The starting design is a nanobody modelled against a pesticin immunity protein from Massilia. Residues are numbered sequentially along each chain, with no antibody numbering scheme.

Target: MLAAAFVAAPACAADLTSYFPASGAAQFLVANFDLASIRSSFGPRRTLEQRTFASLGLVPTKVTQDEIEFDGADWLYSLKVLRRGDLNGDGIEDLEVCFVDKAKGASYNSQQALLVTRYSDSSLAVALRFAVTGCETFAN

Starting nanobody: QVQLVESGGGLVRTGGSLRLSCAASGSISKILGTKWYRQAPGLQREWIATILSDGKVAYASSVEGRFTGSRENEETVYLYLNNLEPEDTAVYYCEVVLEGSRRNYWGQGTQVTVSS

This is the structural model for those sequences.
């Protein structure tokens, strides 16, 4: 019955290039995710010069192995890394991320599934066009 | 409960330097980051730097290139103020963000005065 699913061991790990840390990928995004790479109406307001959570003065109020949350007075933002790997087939590690943007005291509550990649040790991580569906769509 | 103590302020001439410190104690929750603010008389409090738990630092454009933040350990951060100008005269505050807390904690502040 058992397929050779033992491939769960380190298949092709030597051929995958990653510019993400091996652990703490969600925390890494606080200072290293380019918020300008997503639509301007989603997430915190940013400028050309202040494009990361950290540079906007935002510090997570919760950090786990796979999640960061920014629980502020008027807004909640969260990012959860759902999985990682070469998700678009270009040989460079990507993250599938669920990004939540919720207004407090209002009905706005939205989430987006993002494919996030990073192309070098000197560049910010950027979101690519949606190709993933791991994030629940907010219905209410 | 968390107690915060800022220190290192003082009177300095234009062009001078100071090192501010923010020391947290009494906390059992993980500190996720420390933010520096300043408030000059008659003005609103201005964010100037964020020092994350992994040591990464972000700066406001008004101080970038002159101020340097660093994390010594989980409880203690520094802010190095260089090339000070009279406009940098303010009370400097730190604020820590604790994991799982909806409250932020602030220090009492340390006065920086820059004379011409």
């Amino acid at each position: 019955m058992l397929a050779a699913a033992f491939v769960a061991a380190p298949a092709c790990a030597a051929d995958l290039t990653s510019y993400f840390p091996a652990s703490g990928a969600a925390q890494f995004l606080v200072a290293n995710f380019d918020l300008a790479s997503i639509r301007s109406s989603f997430g915190p307001r940013r400028t050309l010069e202040q494009r990361t959570f950290a540079s906007l003065g935002l510090v997570p109020t919760k950090v786990t192995q796979d999640e960061i949350e920014f629980d502020g007075a008027d807004w909640l933002y969260s990012l959860k890394v759902l999985r990682r790997g070469d998700l678009n087939g270009d040989g460079i590690e990507d993250l599938e991320v669920c990004f939540v943007d919720k207004a407090k005291g209002a009905s706005y509550n939205s989430q987006q599934a993002l494919l996030v990649t990073r192309y070098s040790d000197s560049s910010l991580a950027v979101a690519l066009r949606f190709a993933v569906t791991g994030c629940e769509t907010f219905a209410n | 409960q968390v107690q915060l103590v800022e220190s290192g302020g003082g009177l300095v001439r234009t062009g001078g330097s100071l090192r501010l410190s923010c020391a947290a104690s009494g906390s059992i929750s993980k500190i996720l980051g420390t933010k520096w603010y300043r408030q000059a008389p008659g003005l609103q409090r201005e964010w100037i730097a964020t020092i994350l738990s992994d040591g990464k630092v972000a700066y406001a454009s008004s101080v970038e290139g002159r101020f340097t933040g660093s994390r010594e350990n989980e409880e203690t951060v520094y802010l190095y103020l260089n090339n000070l100008e009279p406009e940098d005269t303010a009370v400097y505050y730190c604020e820590v963000v604790l994991e799982g807390s909806r409250r932020n904690y602030w220090g009492q502040g340390t006065q920086v005065t820059v004379s011409s």

All structures and binding effects here are computed predictions, not laboratory measurements.

The nanobody's CDR1 sets L32 against the target's T61, K62 and V63, which lie in a strand. The target's neighbouring loop residue V59 is met by the binder's K35, L52 and V97. CDR2 faces helical surface, with L52 also on the target's V30, K56 on its A31, and A58 on its A54 and S55. The binder's framework residue W47 covers the target's S55 and G57. In CDR3, G100 makes a backbone-to-backbone hydrogen bond with the target's T61, while R102 forms a salt bridge with the target's D71, close to its like-charged K104.

Each variant is built on the current lead, the best design so far, and compared with it.

## Variant 1: G100→N

G100→N is predicted to make the binder more potent. This CDR3 position keeps its backbone hydrogen bond to the target's T61, so the contacts do not explain the gain. Asparagine is less flexible than glycine and may steady the loop. This variant becomes the current lead.

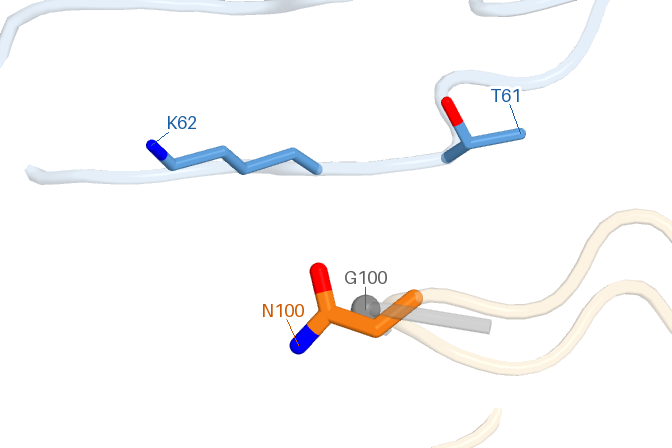
G100→N beside the target's T61 and K62, with the old side chain gray, the new one orange and target residues blue. The close-ups each come from a single predicted structure, whose polar contacts are dashed; a bond that most other predictions lack is treated as absent in the text.

## Variant 2: S53→E

The S53→E variant loses much of its predicted affinity. In CDR2, serine only grazes the target's Q27; with glutamate, the binder finds no reliable placement. A second negative charge beside the binder's own D54 may be the difficulty. The lead is unchanged.

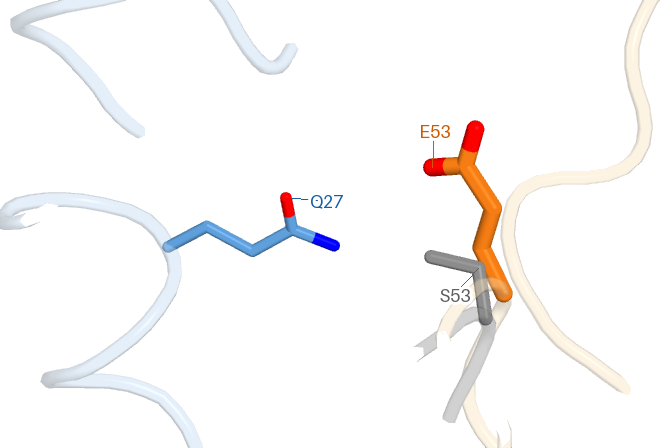
S53→E beside the target's Q27.

## Variant 3: K35→H

With K35→H, the binder likely ranks far below the current lead. The CDR1 lysine lies against the target's V59, whereas the histidine variant cannot be positioned with confidence. A shorter, mostly neutral ring may be a poor substitute for lysine's reach and charge. K35 stays.

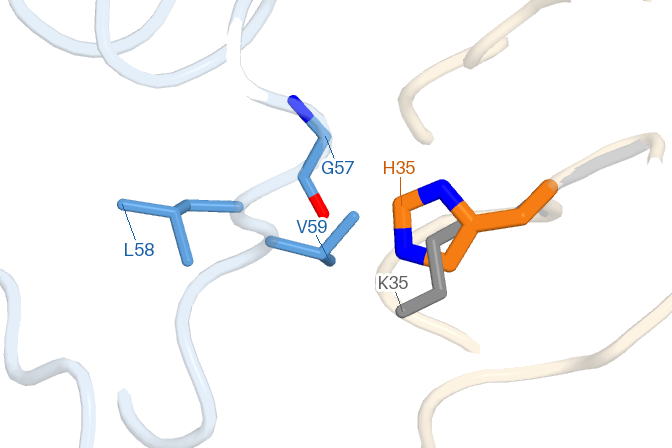
K35→H laid onto the earlier pose, with the target's G57, L58 and V59.

## Variant 4: L52→V/K56→N

L52→V/K56→N is likely a large improvement. The smaller valine keeps contact with the target's V30 and trades its V59 for Q27. Asparagine still rests on the target's A31 and adds a hydrogen bond to its N32.

Elsewhere, the binder's K35 now reaches the target's G57, and T50 settles against the target's A54, hydrogen bonding to its backbone. Shorter side chains may let CDR2 sit closer, though neither mutation can be credited alone. Both enter the lead.

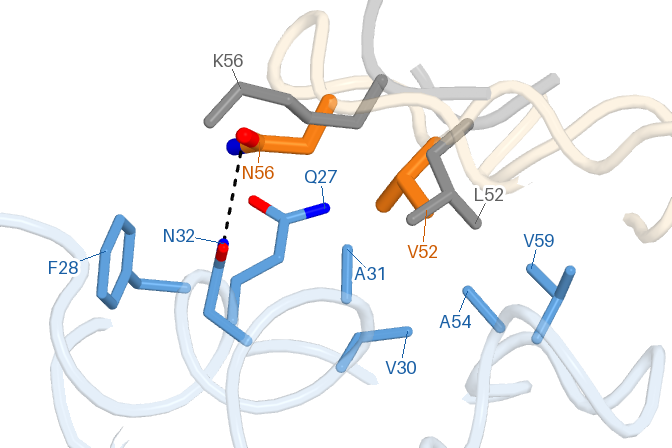
L52→V/K56→N among the target's Q27, V30, A31, N32, A54 and V59.

## Variant 5: R102→H

The predicted effect of R102→H is inconsequential. In the current lead, this CDR3 arginine leans on the target's D71 and lies near its positive K104. Histidine keeps the D71 contact, hydrogen bonds to that residue's backbone and avoids the like-charge pairing. These benefits may merely offset arginine's attraction to the aspartate. R102 is retained.

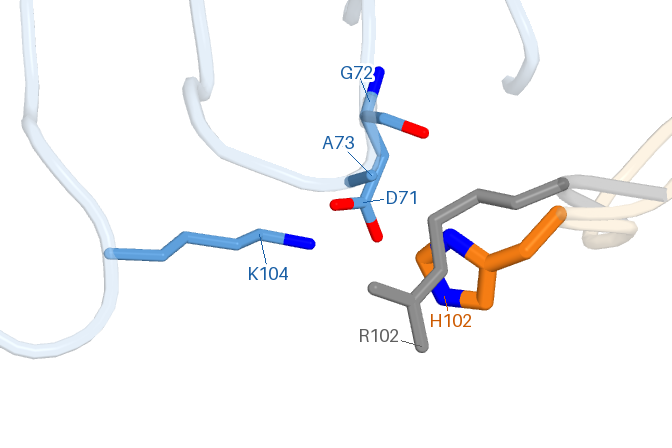
R102→H near the target's D71 and K104.

## Variant 6: L32→D/S101→A

Modelled binding by L32→D/S101→A trails the current lead by a wide margin, and no dependable pose emerges. The binder's L32 spans the target's T61, K62 and V63, while S101 hardly meets T61. Replacing a well-packed hydrophobic group with a short, charged one is the likelier cause, but the mutations are not separated. Neither is kept.

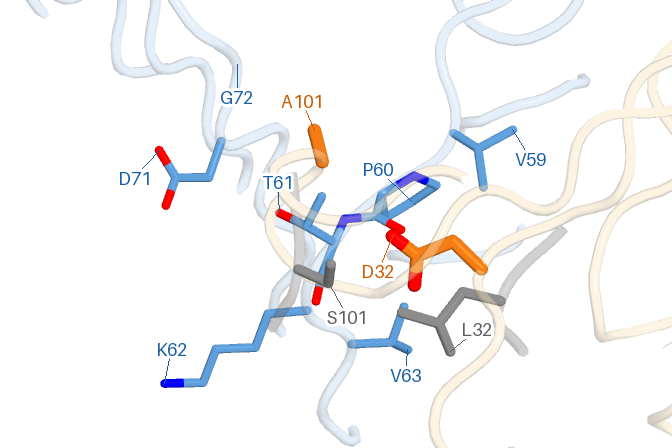
L32→D/S101→A laid onto the earlier pose, with the target's T61, K62 and V63.

## Variant 7: K35→E/D54→N/V97→L

K35→E/D54→N/V97→L is expected to render the binder far less potent. In the lead, K35 hydrogen bonds to the backbone of the target's G57, D54 touches the target's Q27, and V97 meets its V59. The variant has no settled placement. Glutamate cannot donate lysine's hydrogen bond and leucine may crowd the site, but any of the three changes could contribute. The lead stands.

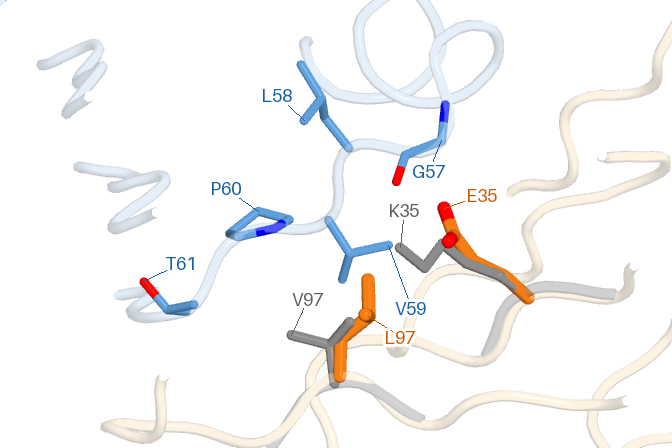
K35→E and V97→L laid onto the earlier pose, with the target's G57, V59 and T61.

## Variant 8: K35→T/S53→N/N56→S

The K35→T/S53→N/N56→S variant drops sharply in predicted affinity, and its pose is uncertain. All three original residues make hydrogen bonds in the lead: K35 to the target's G57 backbone, S53 to its Q27 and N56 to its N32. The replacements are polar too, but hydrogen bonds need the right reach, which threonine and serine may lack. All three are discarded.

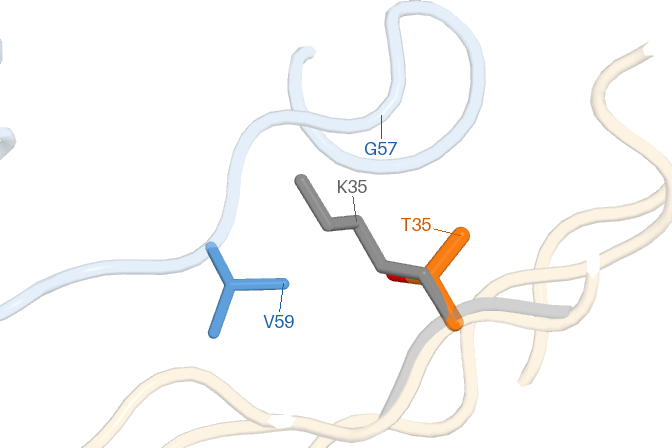
K35→T laid onto the earlier pose, with the target's G57 and V59.

## Variant 9: D54→N/R102→H

With D54→N/R102→H, the binder likely falls well below the current lead. Asparagine touches the target's Q27 just as aspartate does, and histidine repeats its earlier contacts with the target's D71, so the contacts offer no explanation. Since R102→H alone is neutral, suspicion falls on D54→N, which removes a negative charge from CDR2. The pair is dropped.

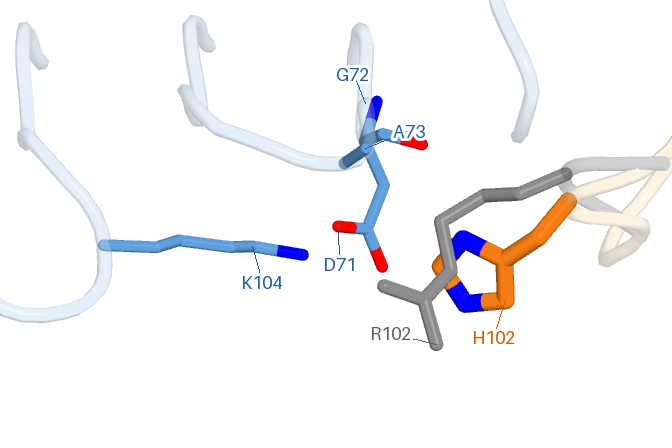
R102→H beside the target's D71, G72 and K104.

## Variant 10: T50→Q/R102→H

T50→Q/R102→H is likely a major setback, leaving no trustworthy pose. The binder's T50 fits against the target's A54 and hydrogen bonds to its backbone. With the histidine tolerated by itself, the probable cause is glutamine, which may be too long for this close approach. The lead keeps T50 and R102.

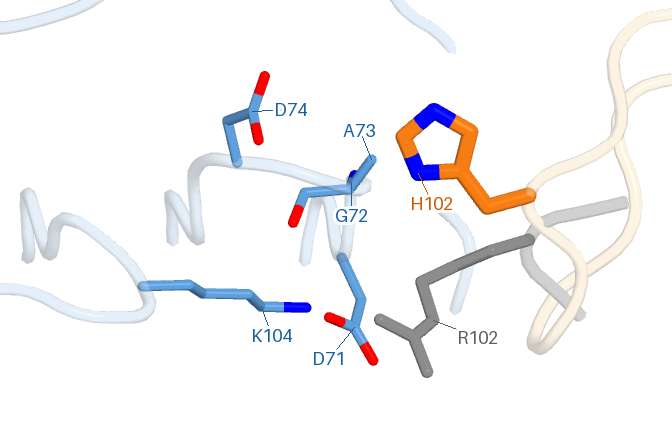
R102→H laid onto the earlier pose, with the target's D71, D74 and K104.

## Variant 11: D54→N/N56→G

The computed verdict on D54→N/N56→G is strongly detrimental, and the binder cannot be placed reliably. Glycine has no side chain to supply N56's contact with the target's A31 or its hydrogen bond to the target's N32. The residue facing the target's Q27 also loses its charge again. Either change could matter, and neither is adopted.

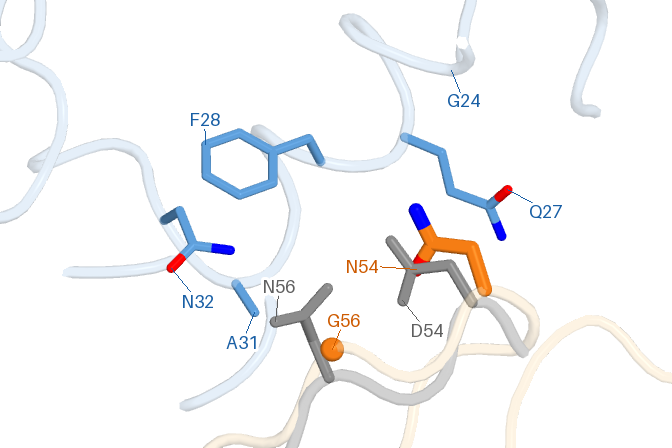
D54→N/N56→G with the target's Q27, F28, A31 and N32.

## Variant 12: K30→R/S53→E/D54→N

Predicted binding by K30→R/S53→E/D54→N surpasses that of the current lead. In CDR1, K30 has no lasting contact, whereas arginine hydrogen bonds to the backbone of the target's V63. In CDR2, E53 takes over serine's hydrogen bond to the target's Q27, and N54 stays against that same residue.

Both CDR2 mutations appear earlier in weaker variants. Together they shift the negative charge by one position, so this loop may prefer one acidic residue to two or none. That remains an inference, since R30 arrives with them and the lead has changed since variant 2. All three are carried forward.

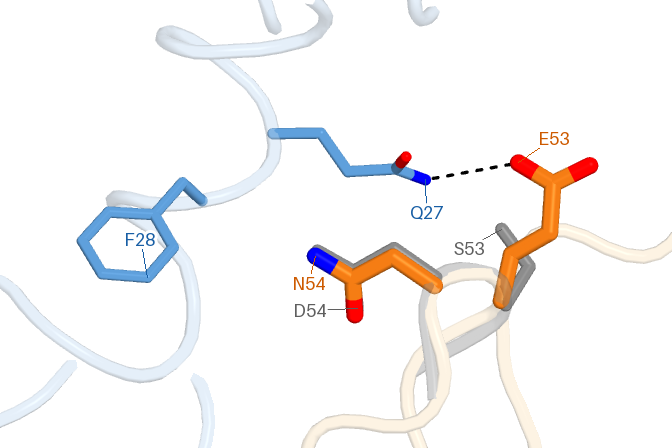
S53→E and D54→N beside the target's Q27 and F28.

## Variant 13: A58→W

A58→W is predicted to leave the binder much less potent. This CDR2 alanine nestles against the target's helical A54 and S55, and with tryptophan no convincing pose is found. The surfaces probably approach too closely to admit a large ring. A58 stays.

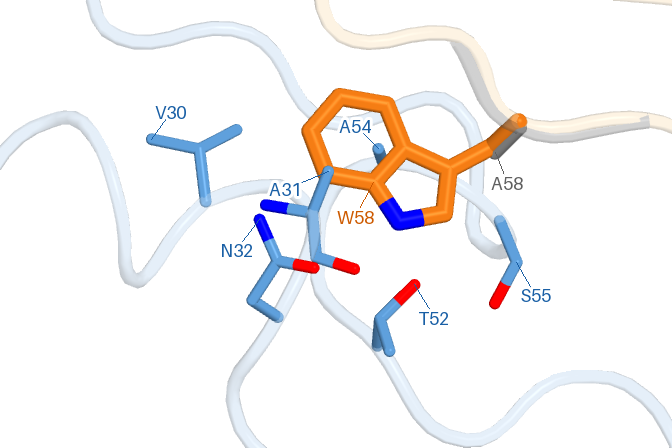
A58→W laid onto the earlier pose, with the target's A31, A54 and S55.

## Variant 14: L32→M/G33→V/T50→P

The L32→M/G33→V/T50→P variant is expected to lose a great deal of affinity, and its placement is unresolved. Methionine changes the shape that fits the target's T61 to V63. Valine adds bulk where glycine skims the target's V59, and proline lacks threonine's hydroxyl for bonding to the target's A54 backbone. The individual costs are unknown, and the lead is unchanged.

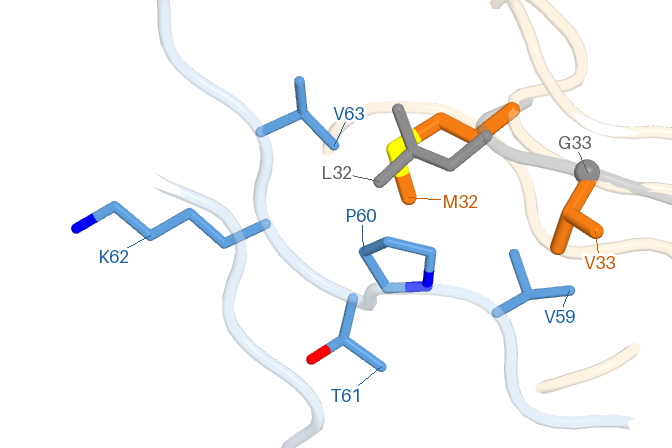
L32→M and G33→V laid onto the earlier pose, with the target's V59, T61, K62 and V63.

## Variant 15: E53→L/A58→G

With E53→L/A58→G, the binder likely ranks far beneath the current lead. Leucine cannot hydrogen bond to the target's Q27 and only brushes it, while glycine nearly loses touch with the target's A54 and S55. The binder also loses K35's packing against the target's G57, T50's bond to its A54 and V97's contact with its T61. This suggests a wider loosening, which cannot be assigned to one mutation. Neither is kept.

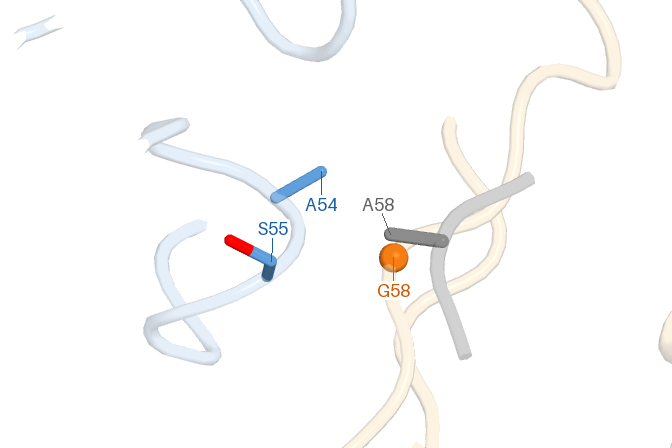
A58→G beside the target's A54 and S55.

## Variant 16: R102→H

R102→H, tried on the updated lead, is likely a wash. Histidine rests on the target's D71, this time without the backbone hydrogen bond, and again avoids the like charge of the target's K104. The binder's L32 gains contact with the target's P60, to no evident benefit. R102 remains.

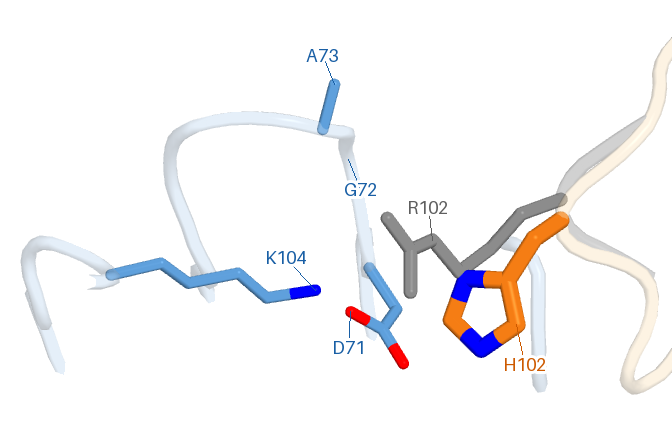
R102→H with the target's D71, G72, A73 and K104.

## Variant 17: N56→G

For N56→G, the prediction is strongly detrimental. Glycine gives up the hydrogen bond to the target's N32 and scarcely reaches its A31. The binder also loses R30's bond to the target's V63, L32's contact with its K62 and E53's bond to its Q27. This single mutation suggests that asparagine helps hold both CDR1 and CDR2 in place, so it stays.

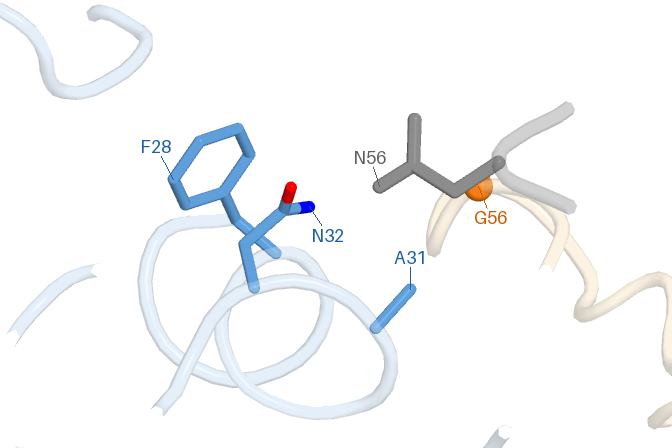
N56→G near the target's F28, A31 and N32.

## Variant 18: L32→P/V97→I/N100→S

Modelled binding by L32→P/V97→I/N100→S lags far behind the current lead, with no stable placement. All three original residues meet the target's T61: L32 and V97 by packing, N100 through its backbone. Proline may distort CDR1 and isoleucine may crowd the target's V59, while serine could in principle keep the backbone bond. The causes cannot be separated, and the lead stands.

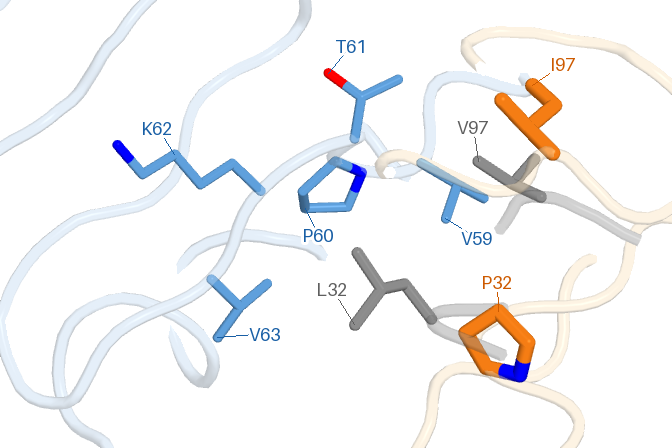
L32→P and V97→I laid onto the earlier pose, with the target's V59, T61, K62 and V63.

## The resulting design

The best design is variant 12, which carries K30→R/L52→V/S53→E/D54→N/K56→N/G100→N. It is predicted to bind far better than the starting nanobody, and its interface is modelled with confidence.

Final nanobody: QVQLVESGGGLVRTGGSLRLSCAASGSISRILGTKWYRQAPGLQREWIATIVENGNVAYASSVEGRFTGSRENEETVYLYLNNLEPEDTAVYYCEVVLENSRRNYWGQGTQVTVSS

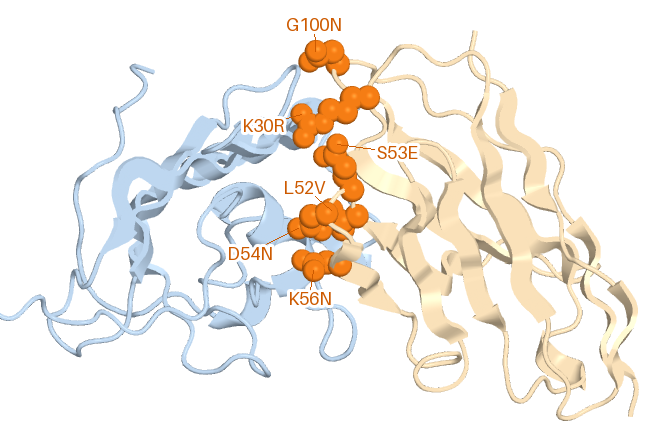
The whole final complex, with the target pale blue, the binder pale orange and side chains that differ from the start as orange spheres.

Against the target's helices, the predictions favor compact CDR2 side chains and well-placed hydrogen bonds. The binder's N56, bonding to the target's N32, has the most direct support. V52 fits the target's Q27 and V30, T50 bonds to its A54 backbone, and A58 fills the small space at its A54 and S55, with framework W47 alongside. Facing the target's Q27, one acidic residue across binder positions 53 and 54 appears to suit best.

Along the target's G57 to V63, the predictions favor hydrophobic packing from the binder's L32 and V97, together with hydrogen bonds to the target's backbone. These come from the long, positive side chains of K35 and R30 and from the main chain of N100. Binder position 102 accepts either arginine or histidine.

The changes to avoid, by these predictions, are glycine at binder position 56, bulk at 58, a longer residue at 50 and loss of lysine at 35. Replacing L32 or V97 also looks risky, though both are changed only in combinations. Binder positions 53 and 54 are best judged together, since a mutation predicted to hurt in one setting can belong to a better design in another.